# Substitutions in an antibody Fv against a viral helix-turn-helix protein

The target was a viral helix-turn-helix DNA binding domain protein.

Target sequence: MSDHQRTLRTVAEANGWTRRVESPWSWWSESYVRETGGQSERIHLRWRQGRLTDVAAYNHIGVIVVPKRAKVREVRELLESARE

Starting Fv, with VH and VL each numbered sequentially: VH: EVQLVQSGAEVKKPGSSVKVSCKASGGRFRFSVFSWVRQAPGQGLEWMGVITPLFDAANYAQKFQGRVTITADESTSTAYMELSSLRSEDTAVYYCARDELLVNLENSRTYWGQGTLVTVSS VL: NFMLTQPHSVSESPGKTVTISCTRSSGSIGDNSVQWYQQRPGSAPTTVIYDNSKRPSGVPDRFSGSIDSSSNSASLTISGLKTEDEADYYCQSSEPTNFVYVFGGGTKLTVL

Predicted starting complex, target first:
Amino acid sequence: MSDHQRTLRTVAEANGWTRRVESPWSWWSESYVRETGGQSERIHLRWRQGRLTDVAAYNHIGVIVVPKRAKVREVRELLESARE
Amino acid sequence: EVQLVQSGAEVKKPGSSVKVSCKASGGRFRFSVFSWVRQAPGQGLEWMGVITPLFDAANYAQKFQGRVTITADESTSTAYMELSSLRSEDTAVYYCARDELLVNLENSRTYWGQGTLVTVSS
Amino acid sequence: NFMLTQPHSVSESPGKTVTISCTRSSGSIGDNSVQWYQQRPGSAPTTVIYDNSKRPSGVPDRFSGSIDSSSNSASLTISGLKTEDEADYYCQSSEPTNFVYVFGGGTKLTVL
């Protein structure tokens, strides 16, 4: 597990996200789920060789897939976002 | 509180380009998803593409790939859609639509701009 | 890509109930959230249902949404019809692997 992956896990747990390891057959490596007002938020992450390669966010209107150049900093910012 | 205000109507010649703006207020611009949707006279809604400002990531409907560019300027809270190589069939009302990237009880619905009529005629 | 098919028009009398269908051509209706938008003439669309069955604040509870996996379809149901419900209605869903949104063709609701 890379330093970046460990950092994001720590940030996610501190901000109310629950980590789920995906099956080996999934495109995604792990996901983070958080409950907000009776609705689930979900962020999917794919790691290859210690690098974050793909990000998708699932919300109440559909799944949003982020291009391959996903950055750890941007995912951290998303995980740290406070609800209004 | 969430509001989207689009730029005014435009009349364009075939072969030219148009750039429509969508000024957002309220909510958090960075954690939004902005879609562009058009509606030709008497026709239904047609999705053109989307941008996610946090990731600076845009995706386009295949029909518009190569002709459309969608951008976002966080400093002015404005999303843009530029459509090039205009044809008469591009005559439509162009809407911006805003959703939250993550669930937000205040902004759980899609918000729409007022629409921008683009008329392409020779 | 997939299509969402709606009836072109529906009509019903005030006080009655109407249901507008939205059938998905490929992929499962249950795997991607369905939104319903109302559009009155000359106006931008507004959300009446999101995430299959949820109502935004301010939308009356006489608007309801559902999905049916066996017919691979979604439905918008409007009970207690009022004349102000006369509008075009669009369903919308997505394809998760390509980040593509698709609208149904739209349904004109007439309240007679």

All structures and outcomes described here were predicted by computation, and none was measured experimentally.

## VH CDR-H2 and the target helix

The first mutant carried VH L54K, and its predicted affinity was far lower than that of the starting design, the initial baseline. The leucine had rested against target helix residues E74, E77 and L78, whereas the lysine mutant could not be placed reliably on the target. Although two glutamates might seem to invite a positive charge, the result suggested that nonpolar packing mattered more here. The substitution was discarded.

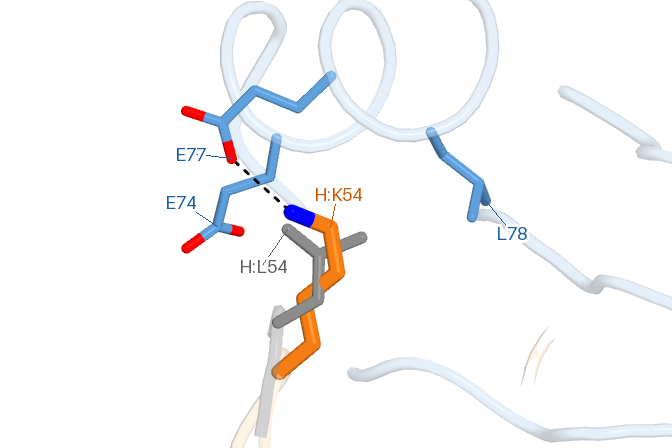
VH L54K beside target E74, E77 and L78, with the old side chain in gray, the new one in orange and target residues in blue. Here and below, any dashes link polar atoms that lie close in one sampled model; the text counts only contacts that most of the models share.

## The CDR3 loops and the target strands

VH E100S and L102V, both in CDR-H3, together made predicted binding stronger. Serine kept the hydrogen bond to target N59, which used the binder's backbone. The leucine had packed against target W17, E41 and L78, while the smaller valine only grazed E41, L78 and nearby residues. Further along the loop, VH N104 gained a hydrogen bond to target E84, and VH L105 reached target T36. The loop may have settled more favorably, but neither substitution could be credited alone. This mutant became the baseline.

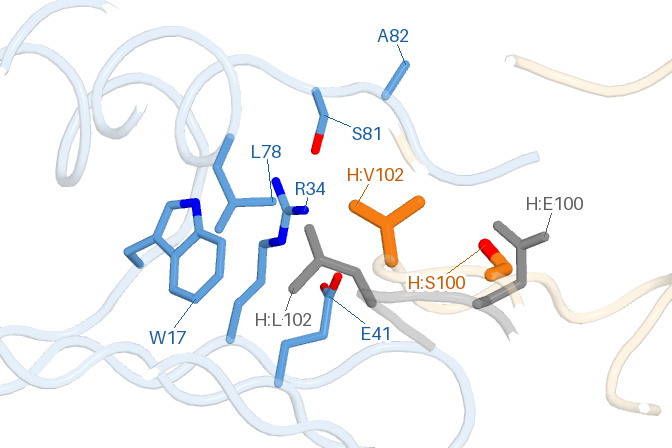
VH L102V and E100S with target W17, R34, E41, L78, S81 and A82.

With VH S100Y and L101R, the modelled interface deteriorated severely. Both original residues had formed backbone hydrogen bonds to target N59, and the leucine had also touched target L78. The mutant gave no dependable complex. A charge beside a nonpolar patch and crowding by the tyrosine ring were both plausible causes, and the pair was dropped.

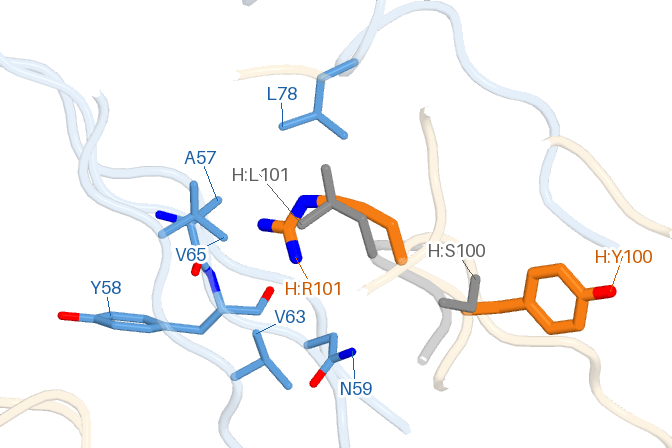
VH L101R and S100Y with target A57, Y58, N59, V63, V65 and L78.

Combining VH N104G with VL F99Y left predicted affinity about the same. Glycine gave up the asparagine's hydrogen bond to target E84. In CDR-L3, tyrosine lay against target V66 where phenylalanine had met I64 and V65, and VL Y101 picked up target V63. Either the changes mattered little or their effects cancelled, and the baseline stood.

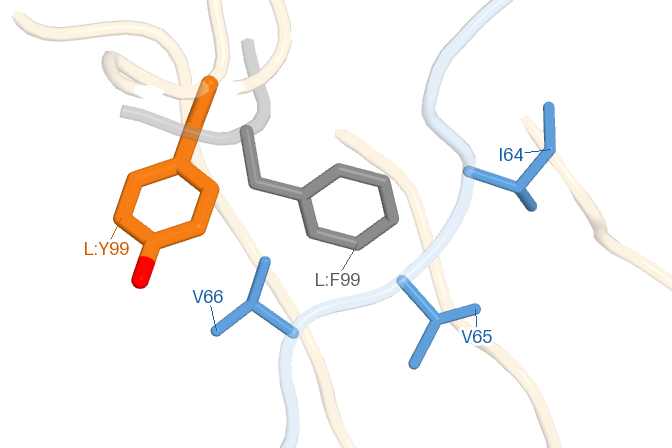
VL F99Y with target I64, V65 and V66.

Predicted binding of the mutant carrying VH G27K and L101S was much weaker. The CDR-H1 glycine had made no lasting contact, whereas the leucine had engaged target N59 and L78. No trustworthy arrangement emerged for the mutant. Loss of the leucine's nonpolar surface was the simpler explanation, although replacing a glycine can also strain a loop. Neither substitution was kept.

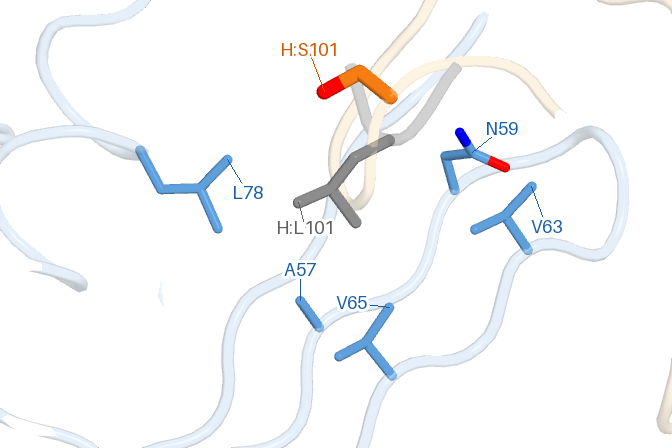
VH L101S, superimposed on the baseline pose, with target A57, N59, V63, V65 and L78.

VL P96G made no appreciable difference to predicted binding. Proline had contacted target I64, while glycine formed a backbone hydrogen bond to target Y58. Neighboring CDR-L3 residues gained packing with target A56 and V63, but some VH contacts with target T36 and E84 disappeared. The rigid proline ring thus appeared dispensable, though removing it offered no advantage, and the baseline retained it.

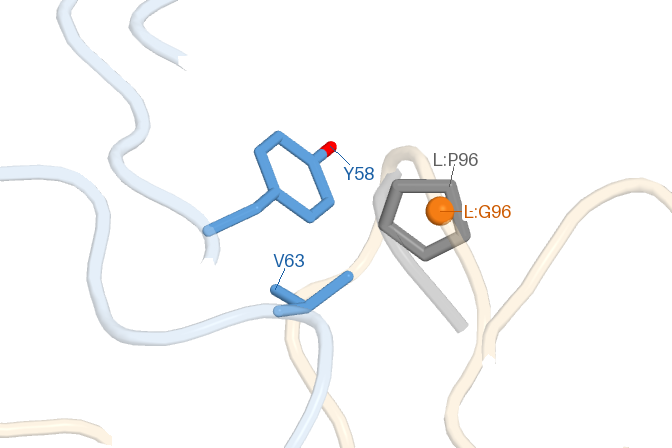
VL P96G with target Y58 and V63, the baseline binder overlaid on the mutant's pose.

## CDR-H2 and the edge of the interface

VH F55K lowered predicted affinity sharply. The phenylalanine had lain against target V65, P67 and E74, and with lysine the model found no convincing binding position. A flexible, charged chain probably could not replace a broad ring on this largely nonpolar surface. Because the substitution stood alone, the loss could be assigned to it, and phenylalanine stayed.

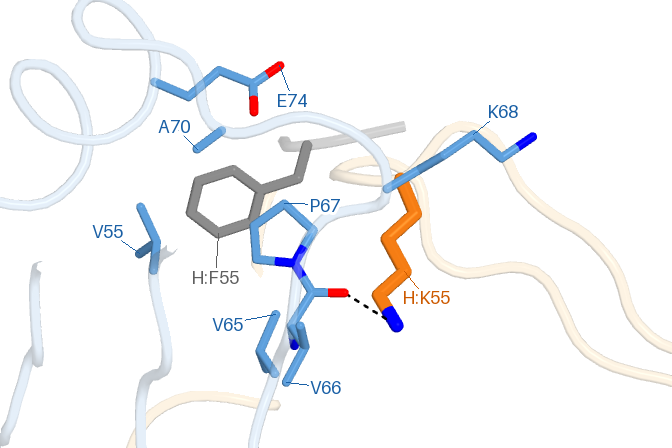
VH F55K with target V55, V65, V66, P67, K68, A70 and E74.

When VH A58T was paired with VL N98E, the modelled interface improved. Neither position touched the target consistently before or after. Elsewhere, target E84 lost its packing with VH R28 and its hydrogen bond with VH N104, so the contacts did not explain the gain. Both substitutions entered the baseline.

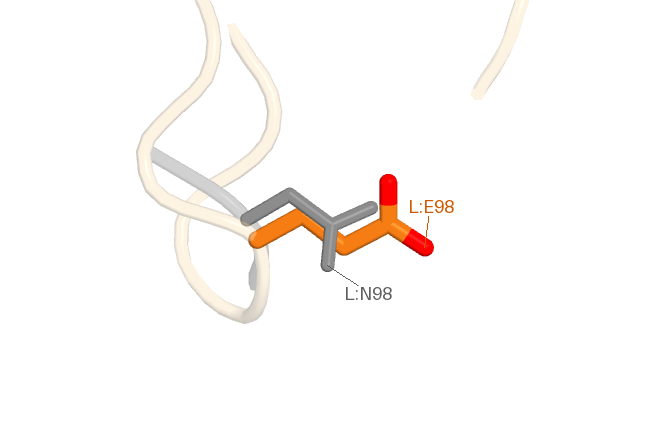
VL N98E, with no target residue near enough to be drawn.

## CDR-H1 and CDR-H3 at the target's C-terminal end

VH R30Q with L101I gave weaker predicted binding. The arginine had formed a salt bridge with target E77, whereas neutral glutamine made no persistent contact. VH R28 also lost its bonds to target A82 and E84. Isoleucine made a backbone hydrogen bond to target N59 and packed against target L78, although leucine had only brushed the target in this baseline. The contacts therefore pointed toward CDR-H1 as the source of the loss, without proving it. The pair was set aside.

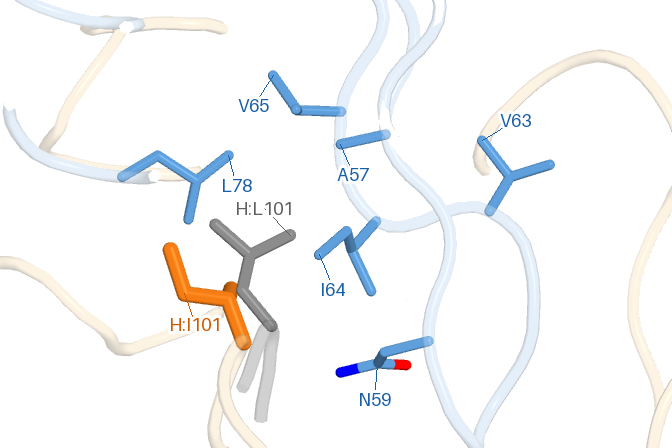
VH L101I with target A57, N59, V63, I64, V65 and L78.

For VH R28Y combined with S100G, predicted affinity was far lower. Arginine had supplied a hydrogen bond to the backbone of target A82 and a salt bridge to target E84, which tyrosine scarcely reached. Glycine preserved the backbone bond to target N59. Losing the arginine's interactions seemed the likelier cause, though a more flexible CDR-H3 could have contributed. The baseline was unchanged.

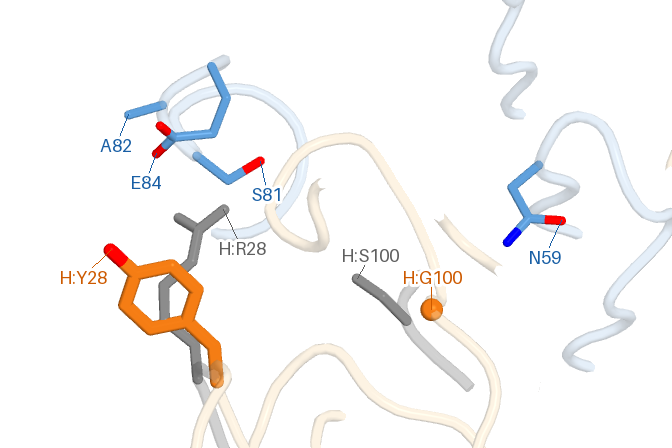
VH S100G and R28Y with target N59, S81, A82 and E84.

## The VL loops and the nonpolar VH contacts

VL F99P strengthened predicted binding. Phenylalanine had packed against target I64 and V65, and proline sat against I64 and V66. Its compact ring may have fitted these branched side chains better, or restrained CDR-L3 in a useful shape. Since tyrosine had also reached target V66 in an earlier mutant with no net gain, that contact alone seemed an insufficient explanation. The proline was carried into the baseline.

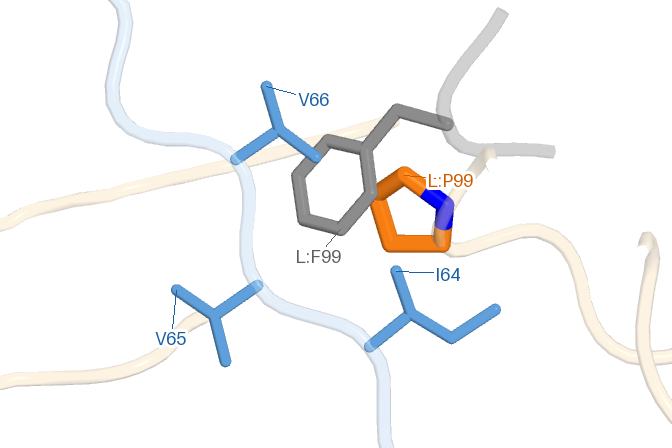
VL F99P with target I64, V65 and V66.

After VH F31S and VL Y101L were introduced together, the modelled interface deteriorated. The phenylalanine had covered target E77, L78 and S81, while the tyrosine had only skimmed target G62, V63 and I64. Neither replacement held a steady contact, and CDR-H3 lost polar bonds to target E41 and E84. Removing the ring from the helix probably mattered more, but the effects were not separated. Both aromatic residues were retained.

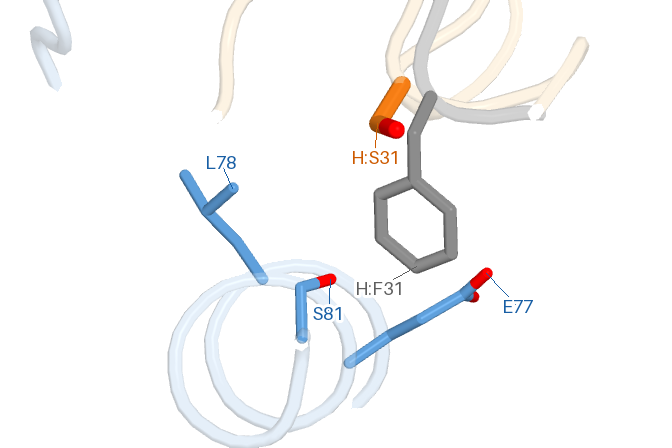
VH F31S with target E77, L78 and S81.

With VL S94R, predicted affinity was essentially unchanged. Arginine maintained the serine's hydrogen bond to the backbone of target G62 and added packing against G62 and I64. VH gained contacts with target V63 and A70, while VL Q35 lost its packing on target I61. The site evidently had room for a long side chain, but the added contacts brought no clear benefit, and serine remained.

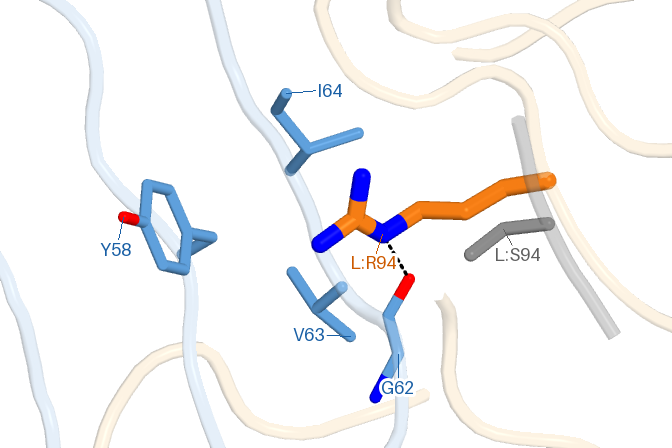
VL S94R with target Y58, G62, V63 and I64.

The mutant bearing VH F55K and VL D51Y showed far weaker predicted binding. The phenylalanine had spanned target V65, P67, E74 and L78, whereas the CDR-L2 aspartate had hardly met target H60. The mutant's placement was too uncertain to assign contacts. VH F55K had already caused a large loss alone and could account for this one, leaving the effect of VL D51Y unknown. Neither was adopted.

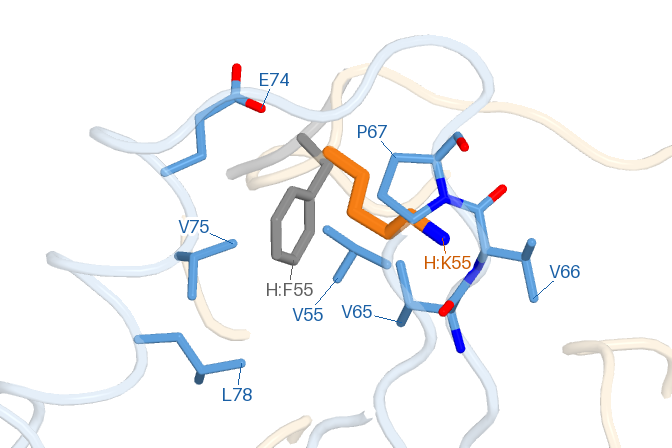
VH F55K, superimposed on the baseline pose, with target V55, V65, V66, P67, E74, V75 and L78.

VH L101D together with VL P99W lowered predicted affinity greatly. The leucine had contacted target N59 and L78, and the proline target I64 and V66, but the mutant yielded no credible complex. Aspartate may have been costly to bury, or tryptophan too bulky for the proline's place. The baseline was kept.

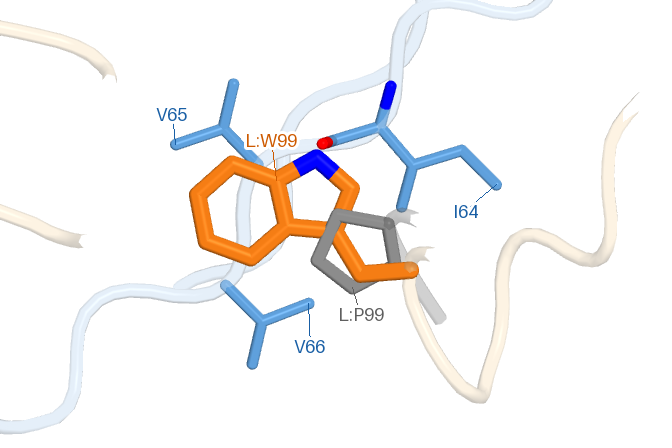
VL P99W, superimposed on the baseline pose, with target I64, V65 and V66.

## The interface as a whole

The best design carried VH A58T, E100S and L102V with VL N98E and F99P. Its predicted binding was far stronger than that of the starting Fv, and its interface was modelled with confidence.

Final Fv: VH: EVQLVQSGAEVKKPGSSVKVSCKASGGRFRFSVFSWVRQAPGQGLEWMGVITPLFDATNYAQKFQGRVTITADESTSTAYMELSSLRSEDTAVYYCARDSLVVNLENSRTYWGQGTLVTVSS VL: NFMLTQPHSVSESPGKTVTISCTRSSGSIGDNSVQWYQQRPGSAPTTVIYDNSKRPSGVPDRFSGSIDSSSNSASLTISGLKTEDEADYYCQSSEPTEPVYVFGGGTKLTVL

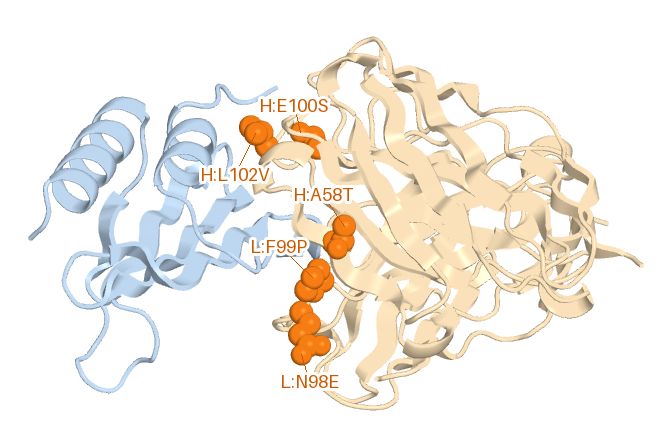
The final complex, with the target in pale blue, the binder in pale orange and side chains that differ from the start as orange spheres.

The predictions favored nonpolar cover for the target surface around V65, P67 and L78. Leucine at VH 54 and phenylalanine at VH 55 had direct support from single substitutions, while the evidence for phenylalanine at VH 31 and an aliphatic residue at VH 101 came from paired ones. Beside this patch, the favored designs kept arginines at VH 28 and 30, facing target E84 and E77, respectively.

In CDR-H3, the predictions preferred the smaller pair VH S100 and V102, with the loop's backbone bonded to target N59. Against target I64 and V66, they preferred proline at VL 99. VH T58 and VL E98 helped jointly for no evident reason, while VL 94 and 96 tolerated the replacements tried.

The choices to avoid, by these predictions, were lysine at VH 54 or 55 and, less certainly, a charged or small polar residue at VH 101 or removal of the CDR-H1 arginines or VH F31.